# Reading an Antibody Interface: A Tetratricopeptide Repeat Protein

The target is a tetratricopeptide repeat protein from the bacterium Desulfocurvibacter africanus; the sequence may cover just one domain of it. Proteins of this family stack short helical repeats, often forming surfaces that bind other proteins. Everything below, structures and outcomes alike, is computed; nothing has been measured in an assay.

Target sequence: MRKFTICMLTAALYAMSAMACAGMNSYEAAEEHRQAGRCDEAVQEYTQAMEHPGSDHELARSYYFRSLCNEELGRIRPAYADAYAALRVSCYLAATERTRRTRPLSYVIGPAYCQREGPTRLERLGAGLPEQEAMALREQAEKELPKRILDVPLPE

The binder is an antibody Fv, made of a heavy-chain domain (VH) and a light-chain domain (VL). Residues are numbered sequentially along each chain.

Starting design: VH: EVQLVQSGAEVKKPGESLNISCKASGYTFTDYNIAWVRQLPGKGLEWMGIIYIEFNYPRYSPSFQGQVTISADKSISTAYLQWRSLKASDSAVYYCARDYDYEGGFELWGRGTLVTVSS VL: QSVLTQPPSVSGAPGQRVTISCAGSSSFNLGRNDVYWYQQLPGTAPKLLIYGDSKRPSGVPDRFSGSKSGTSASLAITGLQAEDEADYYCQSVDYAYGISAVFGTGTKVTVL

Structure prediction before any mutation:
């Protein structure tokens, strides 16, 4: 059932806005902003959601869509760092969920993301970046990721 | 049993709107993506776009960006292809296809929806 | 917009072998991306014949075979039958901006 959660800006609706937003976590708010084309607001809410992600899948989606939003806003360096983080989480999920007999990988970013889409997108976003800077962005992204995710190697 | 059931043939006039549908059954709708493919009379297959169902995230071929809207309703396992204002050049067969099982290939196809737009 | 180039038509007598080529371009290289093949019988939806360059889904006869060499892919039909008269399409995927399918121009197979 879709909840009508309202974040109202008028003084007459402040109390209703606070109560309506109490039913929506940061990830859900980010998704609503993204689907409405409000990329700046979406980036802020994805960032908040990543402080306590509900699952590794939510973490992967948050990085992926924050990267897309940052790219739409012309913020190539944050988009690159987020694309790298999304790739690392996606490859971790691909490796660990192959042992789960009941779940396809479609809900992460697509079945080829770790092997093909992610590396290709990262290459495209990085084409205009000096390698030293691209390396620094990847190292920065790695500091934000759990070690268990980084233990899974990227594909060749 | 696993199938995509498309809405029936349409005969329309230029300038009319149209919404054609693709209903999935026999599998978990949100586990897969749905693509739309156009086939003009006597011509080949053209990829129009895809919707990542789980994320409600449509993507379009550059040739179709701004020309159609791709959407889905998870509650009824249905994807949609929509025109705001049809042109005679939109006369074609439109297929939906599920693209997950073969890493971007299409194993499961609808039977197609014939759209005829004539003055 | 990327497109894969196929011959417009090929023909063969019953029992013969025909091949259909599928070529990328300088801007879209088949060597890195999987190739799929479809059969479209007159008045019907396309049917997947080949995925992953050379693999057949269950129910597809082994007289249909796919291969890829360098930047070119090929579909072979051996033991050609009247029912094989159809249009055939190759397809690959462009991953640069997400999953975007790229279809070939199509080949009509005529059985003589």
């Amino acid at each position: 059932m879709r909840k009508f959660t309202i974040c109202m800006l008028t003084a007459a609706l402040y109390a209703m806005s606070a109560m309506a937003c109490a039913g929506m976590n940061s990830y859900e708010a980010a998704e609503e902003h993204r689907q409405a084309g409000r990329c700046d607001e979406a980036v802020q809410e994805y960032t908040q959601a990543m402080e306590h992600p509900g699952s590794d899948h939510e973490l992967a989606r948050s990085y992926y869509f924050r990267s897309l939003c940052n790219e739409e806003l012309g913020r190539i360096r944050p988009a690159y760092a987020d694309a790298y983080a999304a790739l690392r989480v996606s490859c971790y999920l691909a490796a660990t969920e192959r042992t789960r007999r009941t779940r396809p990988l479609s809900y992460v970013i697509g079945p080829a993301y770790c092997q093909r889409e992610g590396p290709t997108r990262l290459e495209r976003l990085g084409a205009g970046l000096p390698e030293q800077e691209a390396m620094a962005l990847r190292e920065q992204a790695e500091k934000e990721l759990p070690k268990r995710i980084l233990d899974v190697p990227l594909p060749e | 049993e696993v199938q995509l059931v498309q809405s029936g043939a349409e005969v329309k006039k230029p300038g009319e709107s149209l919404n054609i549908s693709c209903k999935a059954s026999g599998y978990t709708f949100t586990d897969y993506n749905i693509a739309w493919v156009r086939q003009l009379p006597g011509k080949g297959l053209e990829w129009m776009g895809i919707i990542y169902i789980e994320f409600n995230y449509p993507r379009y071929s550059p040739s179709f960006q701004g020309q159609v809207t791709i959407s889905a309703d998870k509650s009824i396992s249905t994807a949609y292809l929509q025109w705001r204002s049809l042109k005679a050049s939109d006369s074609a067969v439109y297929y939906c296809a599920r693209d997950y099982d073969y890493e971007g290939g299409f194993e499961l196809w609808g039977r197609g929806t014939l759209v005829t737009v004539s003055s | 917009q990327s497109v894969l180039t196929q011959p417009p038509s090929v023909s063969g007598a019953p029992g013969q072998r025909v091949t259909i080529s599928c070529a990328g371009s300088s801007s879209f290289n088949l060597g890195r991306n999987d190739v799929y093949w479809y059969q479209q019988l007159p008045g019907t939806a396309p049917k997947l014949l080949i995925y992953g360059d050379s693999k057949r889904p269950s129910g597809v006869p082994d007289r249909f075979s796919g291969s890829k060499s360098g930047t070119s892919a090929s579909l072979a039909i051996t033991g050609l039958q009247a029912e094989d008269e159809a249009d055939y399409y190759c397809q690959s995927v462009d991953y640069a901006y997400g999953i975007s399918a790229v279809f070939g121009t199509g080949t009509k197979v005529t059985v003589l």

The target's site combines helices and loops. One helical region offers Arg34, Arg61, Tyr64, Phe65 and Leu68, so greasy and aromatic surface lies beside positive charge. A loop carrying Tyr107 and Val108 adds to it, and a further helix presents Arg116, Glu117 and Thr120. In the starting model, VH covers mainly the first region and VL the last. Each candidate below is compared with the template, the best design so far.

## Candidate 1: VH 54, 55 and 100, VL 97

What happens with histidine in place of VH Glu54, serine in place of VH Phe55, aspartate in place of VH Tyr100 and asparagine in place of VL Tyr97? In CDR-H2, Glu54 forms a salt bridge with the target's Arg61, while Phe55 packs against the target's Arg61, Phe65, Tyr107 and Val108 and its backbone hydrogen-bonds to Arg34. In CDR-L3, Tyr97 lies against the target's Arg124. Tyr100, in CDR-H3, has no steady contact.

The candidate is predicted to bind more weakly, so the template stays. The model cannot place the new side chains reliably. Losing a negative charge and two aromatic rings probably hurts, but the four mutations cannot be told apart.

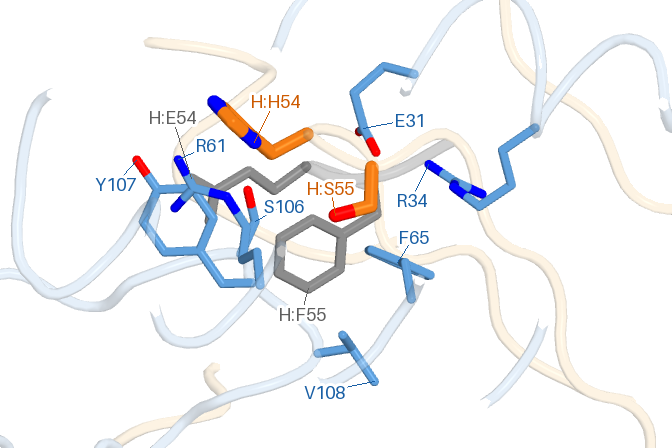
Serine in place of VH Phe55 and histidine in place of VH Glu54, near target residues including Arg61, Phe65, Tyr107 and Val108, with old side chains gray, new ones orange and the target's blue. The close-ups each come from a single predicted structure, whose polar contacts are dashed; a bond that most other predictions lack is treated as absent in the text.

## Candidate 2: VH 54 and 104, VL 95 and 96

Now consider aspartate in place of VH Glu54, phenylalanine in place of VH Gly104, phenylalanine in place of VL Tyr95 and serine in place of VL Ala96. How does the set compare? Glu54 holds its salt bridge to the target's Arg61, and Gly104, in CDR-H3, touches nothing steadily. In CDR-L3, Tyr95 packs against the target's Arg116, Glu117 and Thr120, and the backbone of Ala96 hydrogen-bonds to Arg124.

This candidate scores above the template in the predictions, and all four mutations carry forward. Phe95 keeps its packing on Arg116 and Glu117, but Asp54, Phe104 and Ser96 show no steady contact. Elsewhere, VH Tyr57 now packs on the target's Tyr64, and VH Arg59 forms a salt bridge with Glu117. Those gains may outweigh the losses, though no single mutation can be credited.

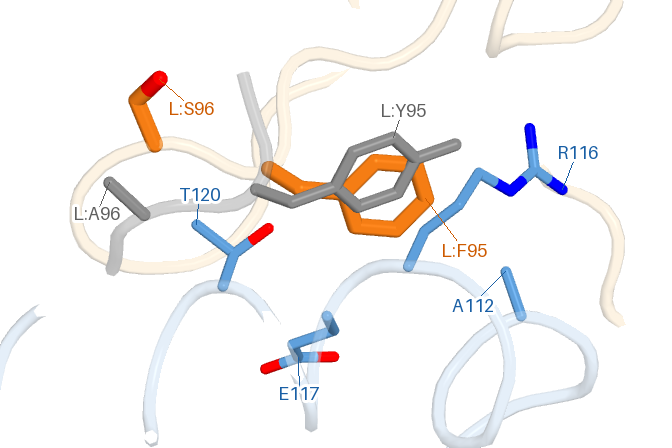
Phenylalanine in place of VL Tyr95 and serine in place of VL Ala96, with the target's Ala112, Arg116, Glu117 and Thr120.

## Candidate 3: VL 33

Could a negative charge help in CDR-L1, with aspartate in place of VL Asn33? The asparagine only grazes the target's Arg116.

The predicted binding is about level with the template's, so the mutation is not kept. Asp33 does form a salt bridge with Arg116, as opposite charges would suggest, and VH Tyr57 gains a hydrogen bond to the target's Tyr64. However, VL Arg32 now sits close to Arg116, positive near positive, which may offset the gains.

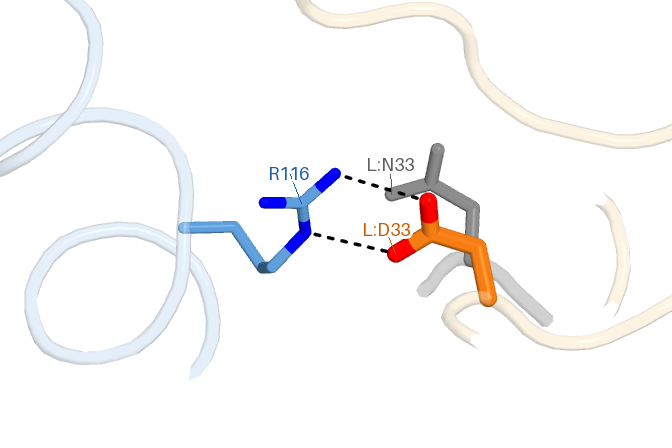
Aspartate in place of VL Asn33, with the target's Arg116.

## Candidate 4: VL 33 and 34

What if the same loop becomes smaller and neutral, with serine in place of VL Asn33 and serine in place of VL Asp34? In the template, both residues make only slight contact with the target's Arg116.

The pair is predicted to bind more weakly, and the template is unchanged. Neither serine has a dependable position in the model. Removing Asp34's negative charge near an arginine is a plausible cause, but the two mutations were not separated.

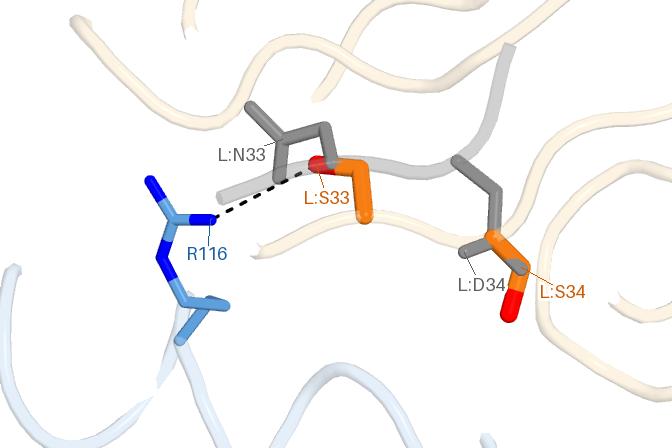
Serine in place of VL Asn33 and serine in place of VL Asp34, with the target's Arg116.

## Candidate 5: VH 57

How much does the ring of a CDR-H2 tyrosine matter? This candidate has valine in place of VH Tyr57, which packs against the target's Tyr64, Phe65 and Val108.

It scores far below the template in the predictions and is set aside. Val57 cannot be placed with confidence. Valine is greasy but small and has no ring, so it probably covers this aromatic patch poorly.

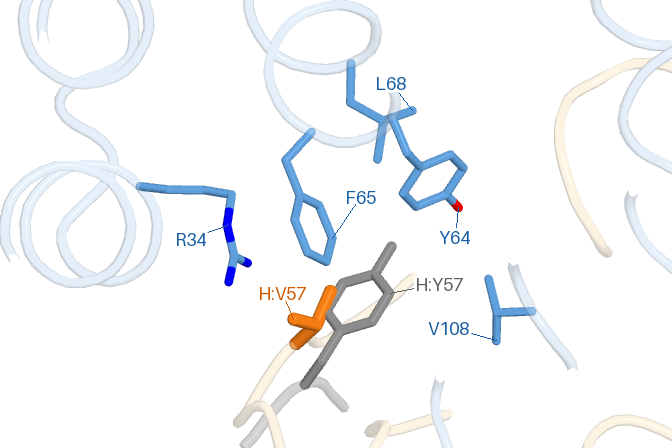
Valine in place of VH Tyr57, near target residues including Tyr64, Phe65 and Val108.

## Candidate 6: VH 99, VL 28, 95 and 99

What do four scattered mutations do together: glutamate in place of VH Asp99, asparagine in place of VL Phe28, tyrosine in place of VL Phe95 and tryptophan in place of VL Ile99? Phe95 packs on the target's Arg116 and Glu117, and Ile99 just reaches Glu117. VH Asp99 and VL Phe28 have no steady contact.

The set is predicted to bind much more weakly, leaving the template as it was. None of the four new residues is modelled with confidence. Tyrosine restores the starting residue at VL 95, yet its share of the loss is unknown, and the contacts do not single out a culprit.

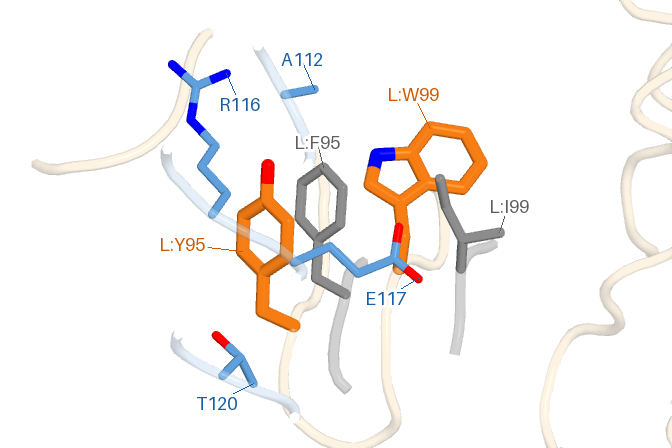
Tyrosine in place of VL Phe95 and tryptophan in place of VL Ile99, with the target's Ala112, Arg116, Glu117 and Thr120.

## Candidate 7: VL 95

Is greasiness alone enough in CDR-L3? Here leucine stands in place of VL Phe95, the residue packed against the target's Arg116 and Glu117.

Predicted binding falls far below the template's, so Phe95 remains. The model offers no trustworthy position for Leu95. As this is the only mutation, it suggests that the flat aromatic ring matters here, beyond simple hydrophobicity.

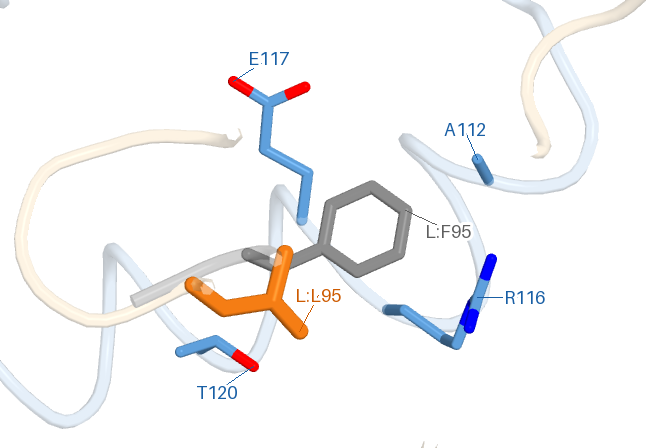
Leucine in place of VL Phe95, with the target's Ala112, Arg116, Glu117 and Thr120.

## Candidate 8: VL 32 and 98

Can residues at the fringe of the contact be exchanged freely? The mutations are histidine in place of VL Arg32, in CDR-L1, and threonine in place of VL Gly98, in CDR-L3. Arg32 has a marginal contact with the target's Arg116, and Gly98 one with Glu117.

The computed result is a large drop below the template, which stands. Neither new side chain is placed reliably. Contacts this slight do not explain so large a loss.

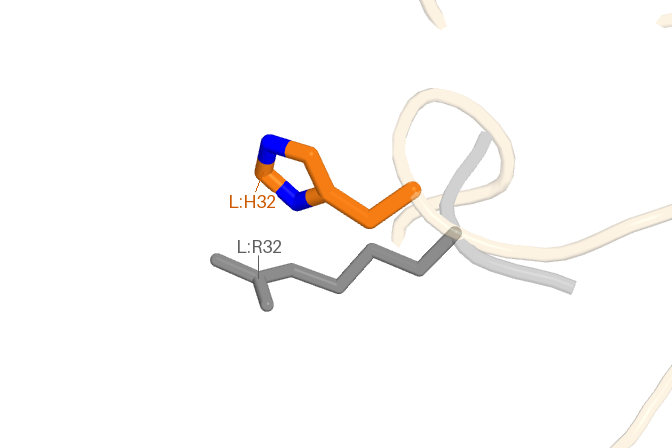
Histidine in place of VL Arg32, with no target residue close enough to be drawn.

## Candidate 9: VH 30, 57, 101 and 103

What follows from asparagine in place of VH Thr30, asparagine in place of VH Tyr57, glutamate in place of VH Asp101 and phenylalanine in place of VH Glu103? Tyr57 packs on the target's Tyr64, Phe65 and Val108. Asp101, in CDR-H3, brushes Pro111, while Thr30, in CDR-H1, and Glu103, in CDR-H3, lack steady contacts.

This candidate is predicted to bind far more weakly, and nothing is carried forward. All four new residues lack a confident placement. Putting small, polar asparagine where Tyr57 meets a greasy patch probably contributes, though the other three changes may too.

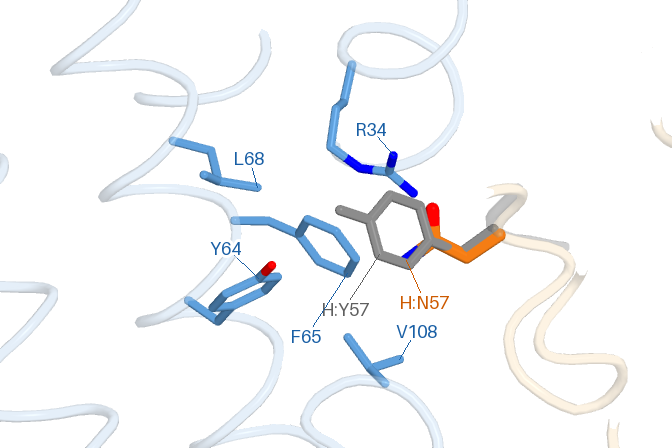
Asparagine in place of VH Tyr57, laid onto the earlier design's pose, near target residues including Tyr64, Phe65 and Val108.

## Candidate 10: VH 32 and 101

Do mutations with little direct contact matter? This candidate has glycine in place of VH Tyr32, in CDR-H1, which has no steady contact, and glutamine in place of VH Asp101, which only brushes the target's Pro111.

It scores above the template in the predictions, and both mutations are kept. Gly32 still touches nothing steadily, and Gln101 makes a slight contact with Leu105 instead. The clearer gains lie elsewhere: VH Tyr57 hydrogen-bonds to the target's Tyr64, and the side chain of VH Glu103 to the backbone of Ala112. The benefit may therefore be indirect, and the two mutations share it.

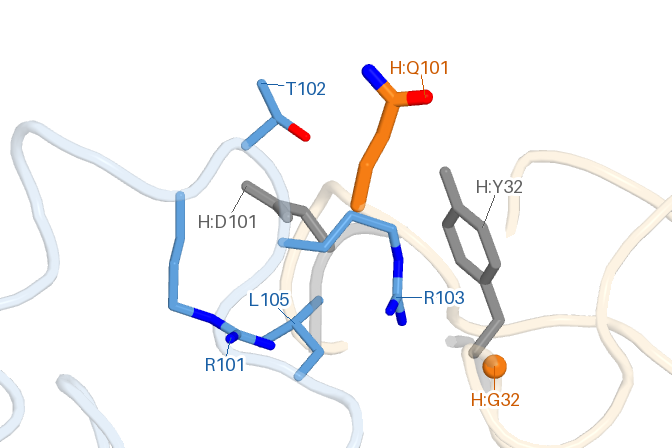
Glutamine in place of VH Asp101 and glycine in place of VH Tyr32, with the target's Arg101, Thr102, Arg103 and Leu105.

## Candidate 11: VH 100 and 103

What happens when the charge in CDR-H3 is reversed, with arginine in place of VH Glu103, alongside asparagine in place of VH Tyr100? Glu103 packs on the target's Leu105 and Ala112 and hydrogen-bonds to Ala112's backbone. Tyr100 lightly touches Arg103 and Leu105.

Predicted binding is much weaker than the template's, so both old residues stay. The new ones have no settled place in the model. A positive side chain probably fits poorly near the target's own arginines, but the loss of Tyr100 may also count.

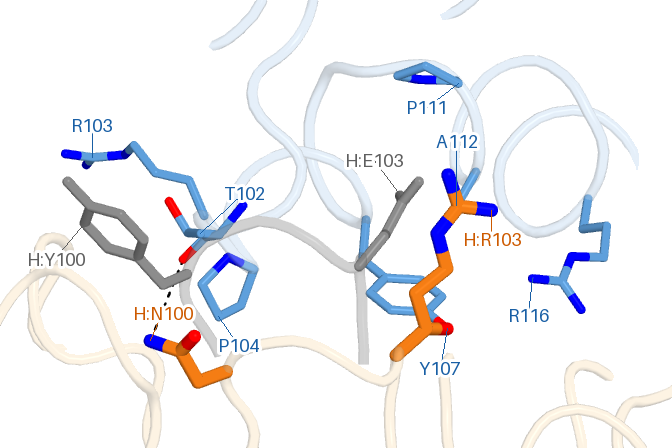
Arginine in place of VH Glu103 and asparagine in place of VH Tyr100, near target residues including Arg103, Pro111, Ala112 and Arg116.

## Candidate 12: VH 57

Might a negative charge do well in CDR-H2, with arginines nearby? Glutamate takes the place of VH Tyr57, which hydrogen-bonds to the target's Tyr64 and packs on Tyr64 and Phe65.

The candidate lands far below the template in predicted binding and is dropped. Glu57 has no confident position. A charged side chain likely suits the aromatic surface of Tyr64 and Phe65 badly.

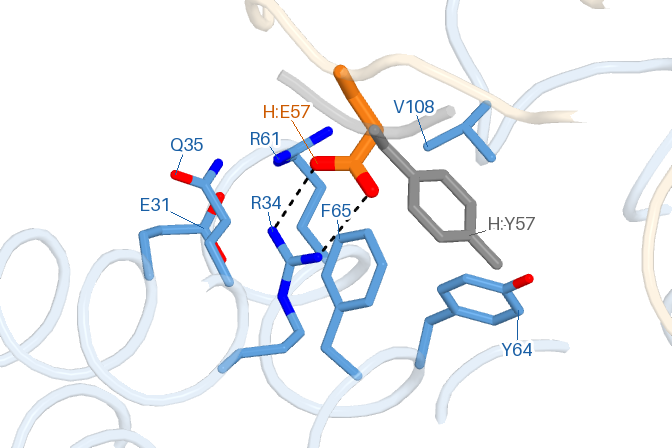
Glutamate in place of VH Tyr57, near target residues including Arg34, Arg61, Tyr64 and Phe65.

## Candidate 13: VH 55

Does this spot in CDR-H2 need an aromatic ring? The single mutation is isoleucine in place of VH Phe55, which packs on the target's Arg61, Phe65 and Tyr107.

Isoleucine is predicted to bind more tightly, and it joins the template. Ile55 still packs on Arg61 and Phe65, and it meets Val108 rather than Tyr107. This comes despite the loss of a salt bridge between VH Asp54 and Arg61. A compact greasy side chain seems to suit this surface.

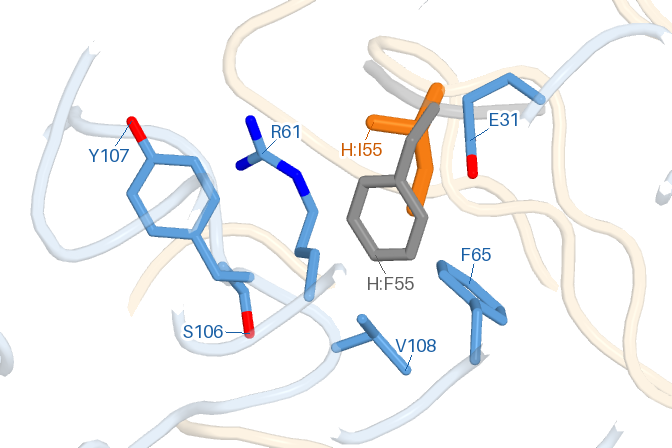
Isoleucine in place of VH Phe55, near target residues including Arg61, Phe65, Tyr107 and Val108.

## Candidate 14: VH 57

Would a smaller, more polar ring serve, with histidine in place of VH Tyr57? The tyrosine hydrogen-bonds to the target's Tyr64 and packs on Tyr64, Phe65 and Val108.

The prediction is far weaker binding, so tyrosine remains. His57 keeps only the packing on Phe65. Being smaller and more polar than tyrosine, histidine probably cannot replace the full set of contacts.

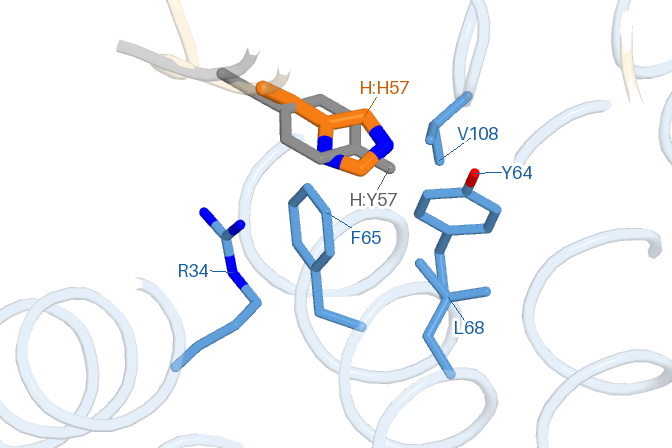
Histidine in place of VH Tyr57, near target residues including Tyr64, Phe65 and Val108.

## Candidate 15: VH 56, 99, 100 and 103

How does the template respond to lysine in place of VH Asn56, threonine in place of VH Asp99, serine in place of VH Tyr100 and arginine in place of VH Glu103? Asn56 lightly touches the target's Gln35, Asp99 touches Ser106, and Tyr100 touches Pro104 and Ser106. Glu103 does more, packing on Pro111 and hydrogen-bonding to Ala112's backbone.

The computed outcome is far below the template, and none of the four is adopted. No new side chain is confidently modelled. The set adds positive charge and removes negative charge beside an arginine-rich surface, a likely handicap that cannot be pinned on one residue.

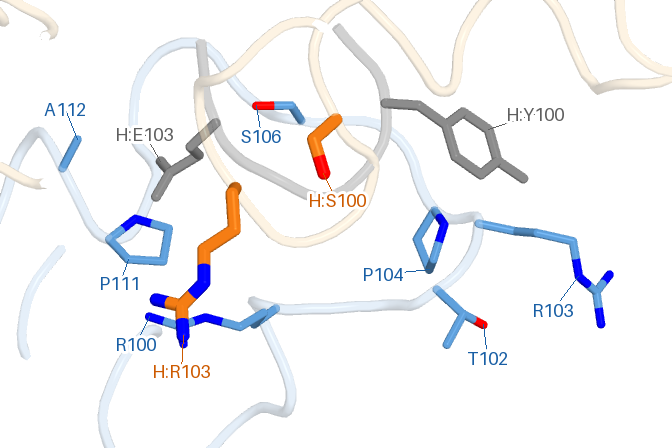
Arginine in place of VH Glu103 and serine in place of VH Tyr100, laid onto the earlier design's pose, near target residues including Arg103, Pro104, Pro111 and Ala112.

## Candidate 16: VH 55, 57 and 100, VL 95

Finally, what comes of leucine in place of VH Ile55, phenylalanine in place of VH Tyr57, phenylalanine in place of VH Tyr100 and glycine in place of VL Phe95? Ile55 packs on the target's Arg61, Phe65 and Val108. Tyr57 packs on Tyr64, Phe65 and Val108 and hydrogen-bonds to Tyr64. Tyr100 lightly touches Pro104 and Ser106, and VL Phe95 packs on Arg116, Glu117 and Thr120.

Predicted binding is much weaker, and the template stands. The new residues cannot be located with confidence. Glycine has no side chain to replace the VL ring, a probable part of the loss, but the other three mutations may share it.

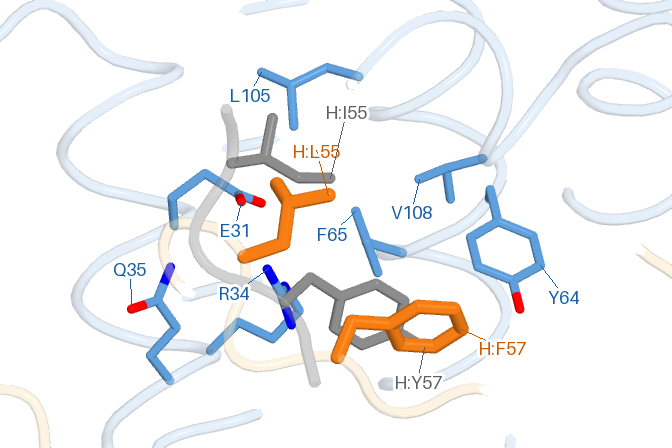
Leucine in place of VH Ile55 and phenylalanine in place of VH Tyr57, near target residues including Tyr64, Phe65, Leu105 and Val108.

## The best design and what the target wants

The best design overall is the template after candidate 13, which combines the mutations of candidates 2, 10 and 13. It is predicted to bind far more tightly than the starting design, with moderate confidence in its modelled interface.

Final design: VH: EVQLVQSGAEVKKPGESLNISCKASGYTFTDGNIAWVRQLPGKGLEWMGIIYIDINYPRYSPSFQGQVTISADKSISTAYLQWRSLKASDSAVYYCARDYQYEFGFELWGRGTLVTVSS VL: QSVLTQPPSVSGAPGQRVTISCAGSSSFNLGRNDVYWYQQLPGTAPKLLIYGDSKRPSGVPDRFSGSKSGTSASLAITGLQAEDEADYYCQSVDFSYGISAVFGTGTKVTVL

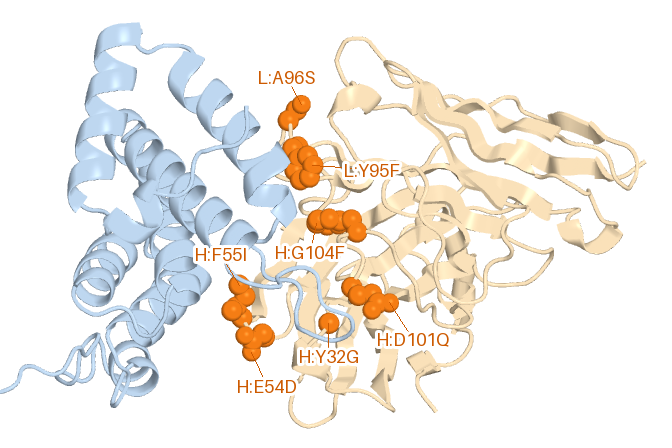
The whole final complex, with the target pale blue, the binder pale orange and the side chains that differ from the start shown as orange spheres.

The predictions favor a tyrosine at VH 57 most clearly. It meets the target's Tyr64, Phe65 and Val108, and valine, glutamate and histidine each score far lower when tried alone. Asparagine and phenylalanine also appear in much weaker sets, but their own effects remain unknown. Beside it, VH 55 favors a compact greasy residue: isoleucine improves on phenylalanine by itself, while serine and leucine were tried only in losing combinations.

On the VL side, position 95 wants an aromatic ring against the target's Arg116, Glu117 and Thr120. Leucine alone is far worse than phenylalanine; whether phenylalanine truly beats tyrosine is not isolated.

Charge should complement the target. VL Asp34 and VH Arg59 form salt bridges with the target's Arg116 and Glu117, and VH Glu103 hydrogen-bonds to Ala112's backbone. The predictions advise against arginine at VH 103, with the caution that both attempts included other mutations. More negative charge is no guarantee, since aspartate at VL 33 gains a salt bridge without a better prediction.

Finally, slight contact does not make a position free to change. Mutations at VL 32 and 98 together cost a great deal, while those at VH 32 and 101 together help, and the direct contacts explain neither result well.